Shaping a nanobody against a DUF1064 domain-containing protein

The starting design is a nanobody that sits with all three binding loops against a DUF1064 domain-containing protein, covering one side of a helix and the neighboring strands and loops.

Target sequence: MNQTEARYAEHLAALERAGKIVGWDYEGLKLRLADKTFYTPDFLVIRASGVVELHEVKGHWEDDARVKIKVAAKQKPWFTFVAVKPGKRGEWEVERF

Starting nanobody: QVQLVETGGGLVQPGGSLRLSCTASGFTFSKAVMRWVRQAPGKGLEWLSGISRKGDITTYADSVKGRFTISRDNAKNTLYLQMNSLQPDDTAVYFCAALHILIKISPGVIEYYNYWGQGTQVTVSS

The two are predicted to dock like this:
């Protein structure tokens, strides 16, 4: 776990304390995208609505990371895939797939 | 039948330490995110600490950070809270809580359940 992921875990814990999410886990679901090709989103998040989201924390984009998120989102439309990265003032910038 | 049973509470002097345990049965402990929560007399519930299913991520409320340490032993179905530097305002009933997450194979539905223990009393007093 890197420092940006650790900051996001603290953010999720604060959301849970405030009752804005039901709960969350780190690397809670490993997805098989193809033979010998896997993707483990950084966080599993359960929203207050009951919707399950898979969050990827991005401090730096690797070449294959966006491809894996897009493939996963198409293959598993029952999950919501989200990428998050730090904003200028400590807010989190959110991209949905 | 699901059970969470807290032990290790008691009376301790200010500055002292206690170690709480929470033993789980009736569900797959390793699939639950675990938490410690307390309720002081006449007060609402205060979330204290959480730990991931694998035990690799811990989080703490500011009021206990640096004094309390959450841990788990999935082989023993047991959650722990080490409490150091206890003060009178730590006096409360301490509960363990489980968020039990179940992943269905298809259509990829995740079900979750909240379980609570009965609590153990911690009293910090001279």
């Amino acid at each position: 776990m890197n420092q940006t992921e650790a900051r996001y875990a603290e953010h999720l814990a604060a959301l849970e304390r405030a009752g804005k999410i039901v709960g969350w886990d780190y690397e809670g679901l490993k997805l098989r995208l193809a033979d010998k090709t896997f993707y483990t989103p950084d966080f599993l998040v359960i929203r207050a609505s009951g919707v399950v989201e898979l969050h990827e924390v991005k401090g730096h984009w690797e070449d294959d990371a966006r491809v894996k998120i897009k493939v996963a989102a198409k293959q598993k439309p029952w999950f919501t895939f989200v990428a998050v990265k730090p904003g200028k003032r400590g807010e989190w910038e959110v991209e949905r797939f | 039948q699901v059970q969470l049973v807290e032990t290790g509470g008691g009376l301790v002097q200010p500055g002292g330490s206690l170690r709480l345990s929470c033993t789980a049965s009736g569900f797959t402990f390793s699939k639950a995110v675990m938490r410690w929560v307390r309720q002081a007399p006449g007060k609402g519930l205060e979330w204290l600490s959480g730990i991931s299913r694998k035990g690799d991520i811990t989080t703490y409320a500011d009021s206990v950070k640096g004094r309390f340490t959450i841990s788990r032993d999935n082989a023993k179905n047991t959650l722990y809270l080490q409490m150091n530097s206890l003060q009178p305002d730590d006096t409360a009933v301490y509960f363990c809580a489980a968020l039990h997450i179940l992943i269905k194979i298809s259509p990829g539905v995740i079900e979750y359940y909240n379980y609570w223990g009965q609590g153990t009393q911690v009293t910090v007093s001279s």

Residues are numbered sequentially along each chain, not by an antibody scheme. In the binder's CDR1, Arg35 forms a salt bridge with target Glu16, while framework Trp47 rests on Ala13 and Arg17 of the same target helix. CDR2 follows the target from Trp24 to Gly28, and CDR3 covers a hydrophobic surface that includes target Val22, Leu44, Ile46, Val52 and Phe79. Every structure and binding outcome here comes from computation, not measurement. Each variant is made from, and compared with, the current lead, the best design so far.

With glycine in place of Lys54, predicted binding deteriorates relative to the starting design. This CDR2 lysine forms a salt bridge with target Glu27, whereas glycine makes no lasting contact. Binder Arg53 also loses its backbone hydrogen bond to target Asp25, so added flexibility may unsettle the loop.

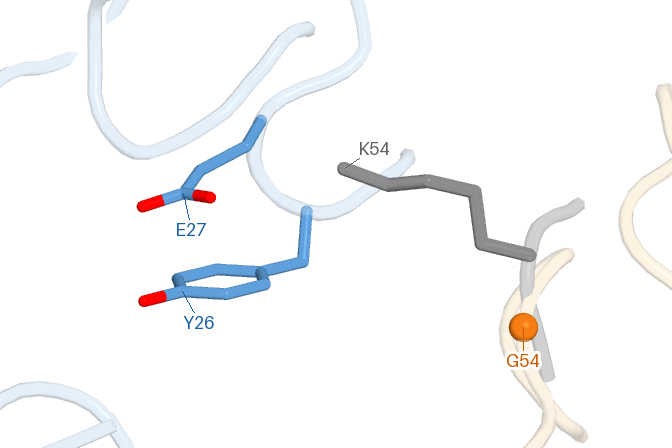
Glycine in place of Lys54 near target Tyr26 and Glu27, with the old side chain gray, the new residue orange and target residues blue. Only one of the repeated predictions is pictured each time, with dashes for its possible hydrogen bonds; a bond that most other predictions lack is treated as absent in the text.

Valine in place of Leu99, with glutamine in place of His100, is predicted to make the binder far inferior to the current lead. In CDR3, Leu99 lies against target Gly23, but the shorter valine only grazes target Val22. Neither residue at position 100 holds a contact. Lost reach is a plausible cause, although the substitutions cannot be separated.

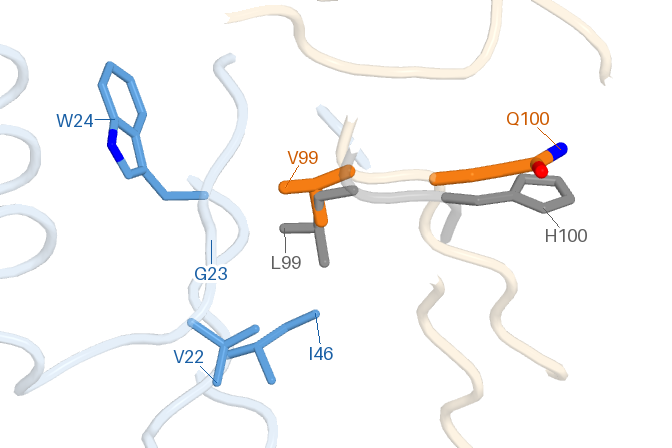
Valine in place of Leu99 and glutamine in place of His100, with target Val22 and Gly23.

Asparagine in place of Leu99 and threonine in place of Tyr112 give a severely impaired binder in the prediction. The original side chains cover target Gly23, Val22 and Ile46. Smaller, polar replacements probably suit this surface poorly, but the variant cannot be placed reliably on the target.

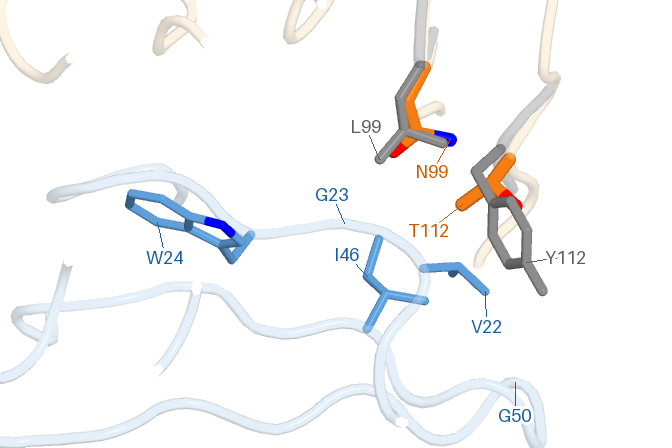
Asparagine in place of Leu99 and threonine in place of Tyr112, with target Val22, Gly23 and Ile46.

With arginine in place of Ile103 and glutamate in place of Tyr113, predicted affinity is diminished. Ile103 in CDR3 touches target Leu29, whereas arginine finds no stable partner, and position 113 has none before or after. The binder also sits differently, perhaps because a charge has replaced a hydrophobic contact, though either substitution could contribute.

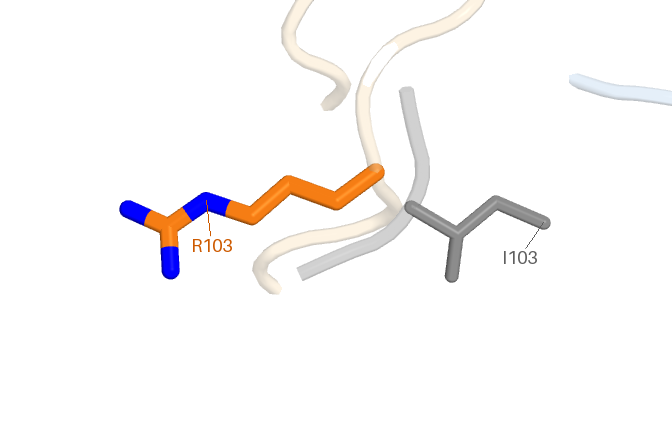
Arginine in place of Ile103 and glutamate in place of Tyr113, with the old binder laid onto the new pose.

With asparagine in place of Gly108, predicted binding persists essentially unchanged. This CDR3 glycine only brushes target Trp78 and Phe79, while asparagine lies against Trp78 and makes a backbone hydrogen bond to it. Added contacts need not bring a net gain, and the substitution is not kept.

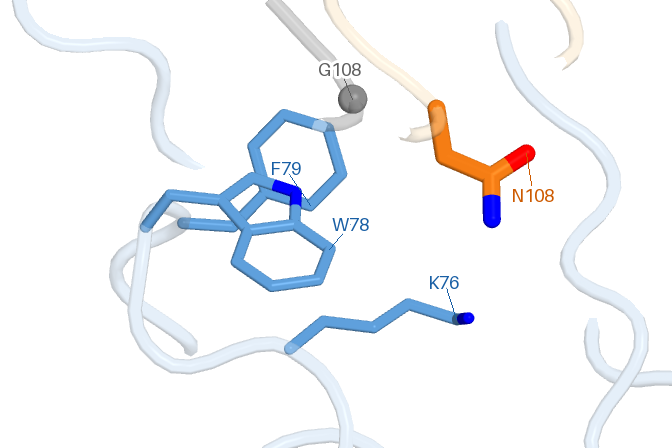
Asparagine in place of Gly108, with target Lys76, Trp78 and Phe79.

Histidine in place of Arg35 is expected to make the binder far inferior. Arginine pairs with target Glu16, and the variant has no dependable modelled position. Histidine, shorter and mostly uncharged, probably cannot maintain that salt bridge.

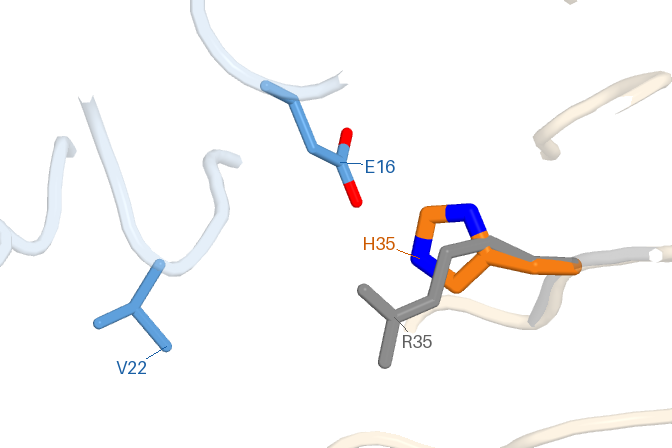
Histidine in place of Arg35, laid onto the earlier design's pose, with target Glu16 and Val22.

Lysine in place of Val33 yields a binder predicted to be badly impaired. This CDR1 valine rests against target Asp25. A positive charge might seem suitable there, yet no convincing complex emerges, suggesting that the site needs a compact side chain.

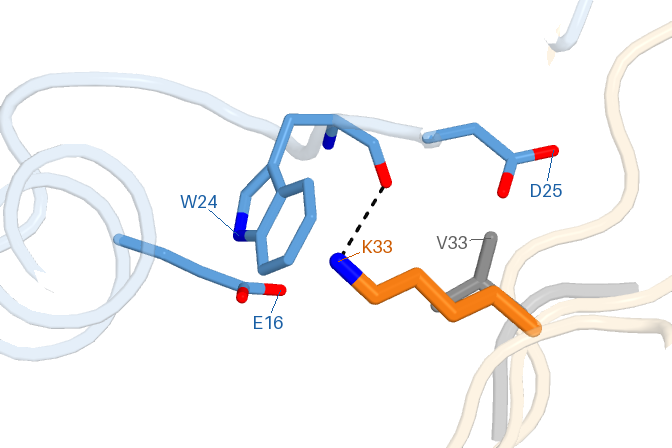
Lysine in place of Val33, with target Glu16, Trp24 and Asp25.

When lysine in place of Val33 is combined with glutamine in place of Leu99, computed affinity falls sharply. The original residues meet target Asp25 and Gly23, and the variant's placement is uncertain. Since the lysine alone produces a large loss, this says little about glutamine.

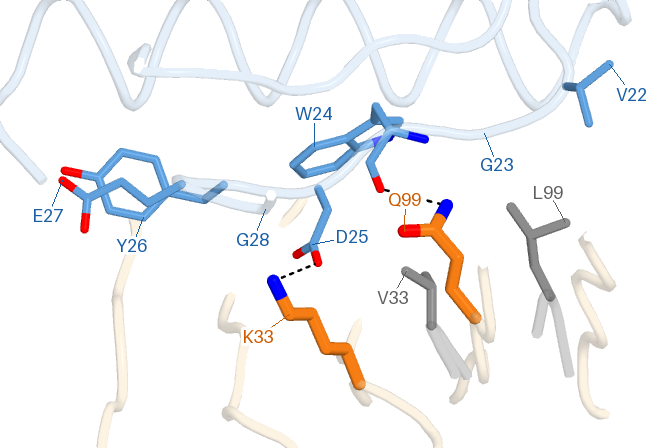
Lysine in place of Val33 and glutamine in place of Leu99, with target Val22 through Gly28.

With isoleucine in place of Tyr112, modelled binding weakens. The tyrosine spans target Val22 and Ile46, but isoleucine reaches only Ile46. Binder Ile101 gains contact with target Leu44, and binder Ile105 with target Leu29 and Lys76, yet these apparently do not make up for the broad ring.

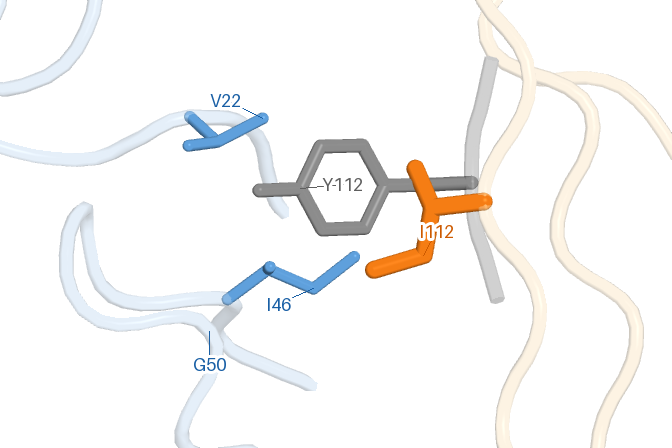
Isoleucine in place of Tyr112, with target Val22, Ile46 and Gly50.

Glycine in place of Asp56, with histidine in place of Ile101, is predicted to leave the binder far inferior. Asp56 only skims target Tyr26, while Ile101 sits against target Ile46. The variant has no reliable placement, so a looser CDR2 and a more polar CDR3 both remain possible causes.

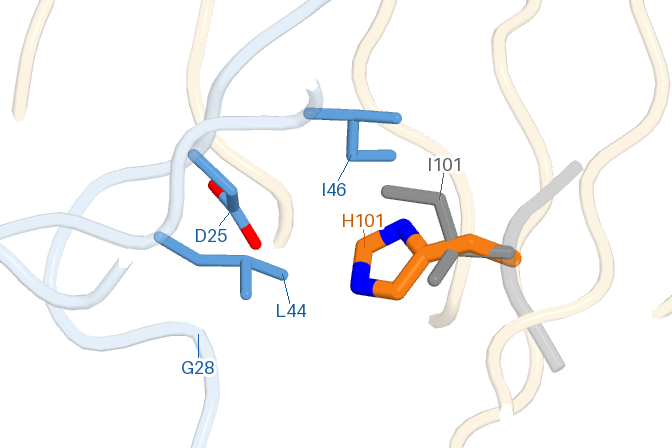
Histidine in place of Ile101, with target Leu44 and Ile46.

Leucine in place of Ile57 gives an improved binder in the prediction and becomes the current lead. This CDR2 position keeps its contacts with target Met1, Trp24 and Tyr26 and adds Ala9 on the helix. Moving the side chain's branch outward seems to fit this hydrophobic site better. Elsewhere, binder Ile105 meets target Leu29, and binder Asp56 settles against target Tyr26, close to the like charge of Glu27.

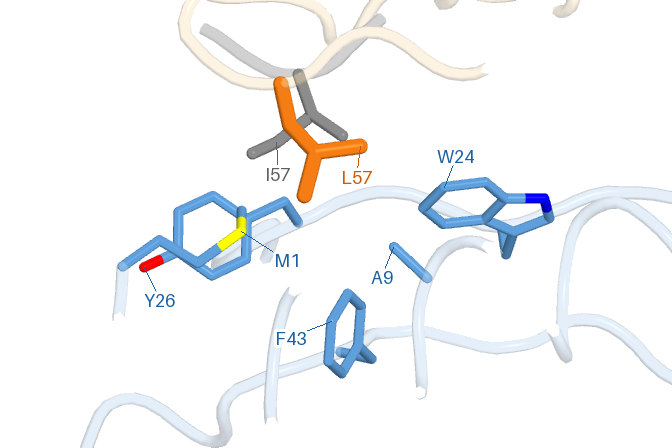
Leucine in place of Ile57, with target Met1, Ala9, Trp24, Tyr26 and Phe43.

With arginine in place of Ser52 and histidine in place of Lys54, predicted affinity drops far below that of the new lead. In the lead, Ser52 lightly touches target Asp25 and Tyr26, and Lys54 now only grazes target Glu27. The variant's arrangement is too uncertain for contacts to explain the loss.

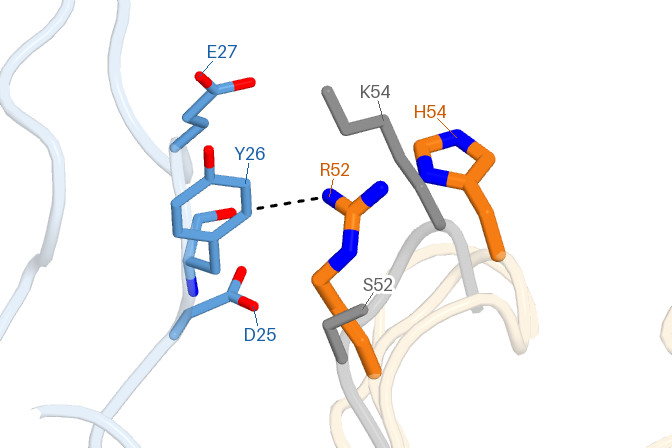
Arginine in place of Ser52 and histidine in place of Lys54, with target Asp25, Tyr26 and Glu27.

With arginine in place of Ser52 alone, predicted binding again deteriorates greatly. Arginine presses against target Trp24 and Asp25 and hydrogen bonds to the Trp24 backbone. However, binder Arg53 loses its backbone hydrogen bond to Asp25, and binder Asp56 leaves target Tyr26 and Glu27. The bulky side chain appears to gain its contacts by displacing its neighbors.

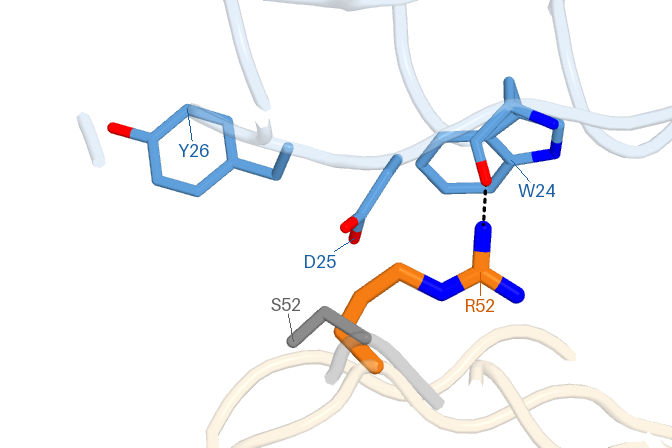
Arginine in place of Ser52, with target Trp24, Asp25 and Tyr26.

Tyrosine in place of Leu57, with alanine in place of Gly108, is expected to make the binder far inferior. Tyrosine gains a hydrogen bond to target Glu10 but gives up target Tyr26. Alanine meets target Trp78, while binder Ile105 loses its backbone hydrogen bond to that residue and its contacts with target Leu29 and Lys76. Extra bulk in either loop could be responsible.

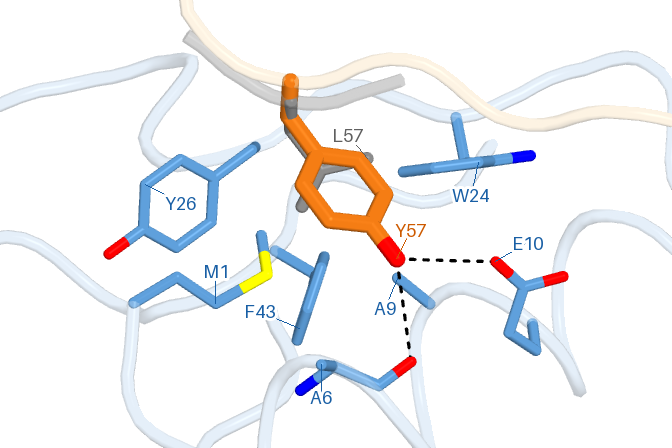
Tyrosine in place of Leu57, with target Met1, Ala9, Glu10, Trp24 and Tyr26.

Glycine in place of Ser52 produces a binder computed to be severely impaired. Serine makes only glancing contact with target Asp25 and Tyr26, yet the glycine variant finds no well-defined position. Since both larger and smaller residues fare badly, serine may support the loop's shape in a confined space.

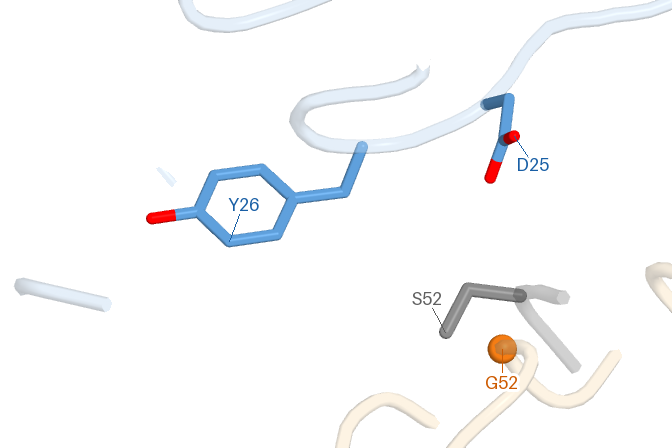
Glycine in place of Ser52, with target Asp25 and Tyr26.

With isoleucine in place of Arg35, predicted affinity is greatly diminished. Isoleucine cannot reproduce the salt bridge to target Glu16, and the modelled complex is unreliable. Together with the histidine result, this points to a need for a long, positive side chain.

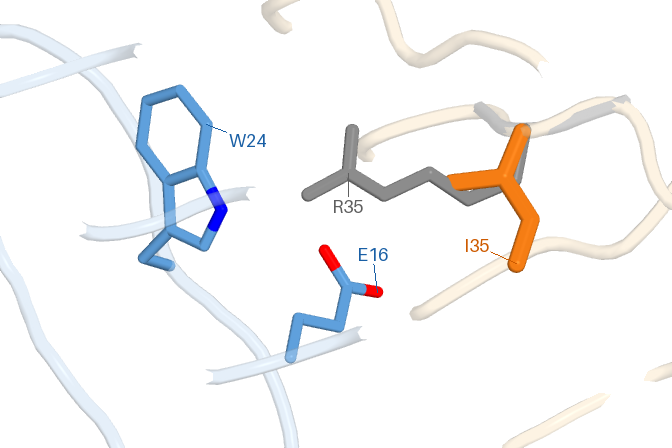
Isoleucine in place of Arg35, laid onto the earlier design's pose, with target Glu16 and Trp24.

With lysine in place of Arg53 and asparagine in place of Asp56, predicted binding improves, and both are carried forward. Lysine preserves the arginine's contacts, including the salt bridge and backbone hydrogen bond to target Asp25 and the hydrogen bond to the backbone of target Gly28. Asparagine stays against target Tyr26 without placing a negative charge beside Glu27. Relief of repulsion is a likely explanation, although neither substitution is tested alone.

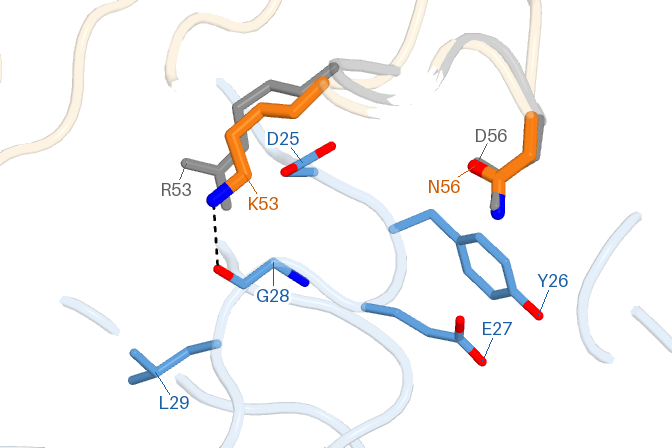
Lysine in place of Arg53 and asparagine in place of Asp56, with target Asp25 through Leu29.

Aspartate in place of Asn56, with phenylalanine in place of Asn114, is predicted to make the binder inferior to the current lead. In CDR3, phenylalanine turns a faint contact with target Val22 into a firm one, but aspartate restores the like charge near target Glu27. This fits the repulsion argument, though the phenylalanine may also contribute.

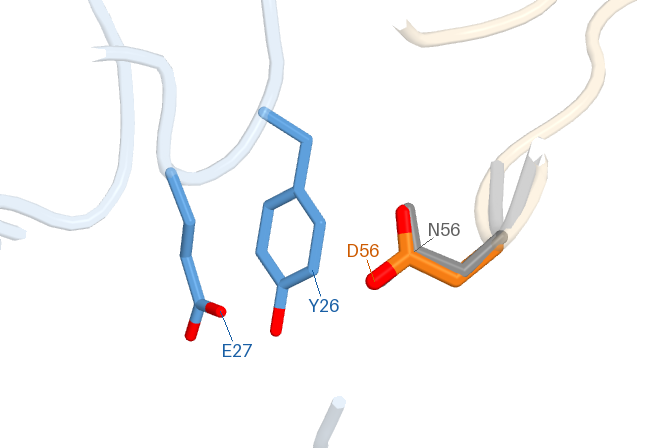
Aspartate in place of Asn56, with target Tyr26 and Glu27.

Serine in place of Pro107 gives a binder predicted to be improved, and it becomes the current lead. Both residues merely brush target Trp78, so local contacts do not explain the gain. Elsewhere, binder Leu57 reaches target Phe43, binder Ile103 gains target Val52, and binder Ile110 exchanges target Phe79 for Ile46. Removing proline's backbone constraint may let CDR3 settle more favorably.

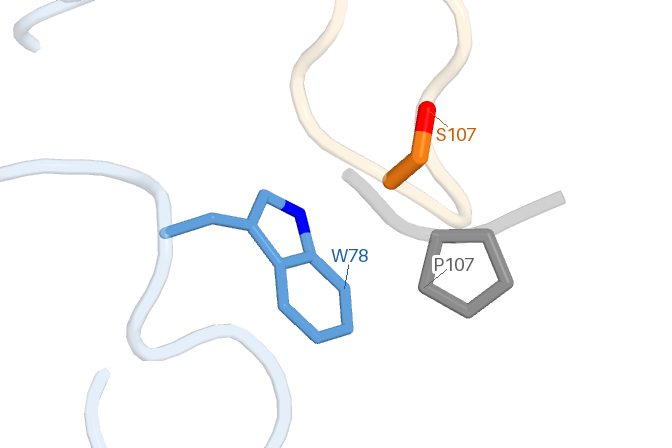
Serine in place of Pro107, with target Trp78.

This lead is the best design overall, carrying Lys53, Asn56, Leu57 and Ser107. Its predicted binding is far better than that of the starting design, and its interface is modelled with confidence.

Final nanobody: QVQLVETGGGLVQPGGSLRLSCTASGFTFSKAVMRWVRQAPGKGLEWLSGISKKGNLTTYADSVKGRFTISRDNAKNTLYLQMNSLQPDDTAVYFCAALHILIKISSGVIEYYNYWGQGTQVTVSS

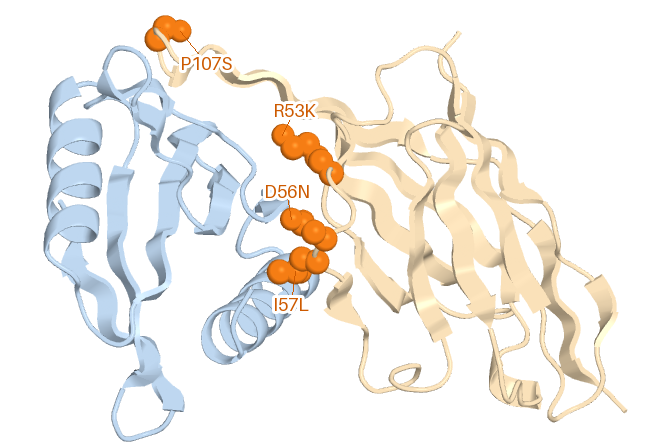
The final complex, with the target pale blue, the binder pale orange and side chains that differ from the start as orange spheres.

The predictions favor a binder that complements the target's acidic residues, with Arg35 facing target Glu16, a positive side chain at position 53 facing target Asp25, and neutral asparagine at 56 near target Glu27. They favor compact valine at 33, serine at 52, lysine over glycine at 54, and leucine at 57 among target Met1, Ala9, Trp24, Tyr26 and Phe43. Binder Trp47 and Thr59 cover the helix, although neither is varied.

In CDR3, they favor hydrophobic coverage. Isoleucines 101, 103, 105 and 110 lie over target Leu29, Leu31, Leu44, Ile46, Val52 and Phe79, and an aromatic ring at 112 spans target Val22 and Ile46. Serine is preferred to proline at 107, and Leu99 seems worth keeping, though it is changed only alongside other residues. The predictions argue against removing the charge at 35, putting long charged residues at 33 or 52, introducing glycine into CDR2 at the positions tried and, more tentatively, placing an acid near target Glu27 or making the hydrophobic contacts of CDR3 polar.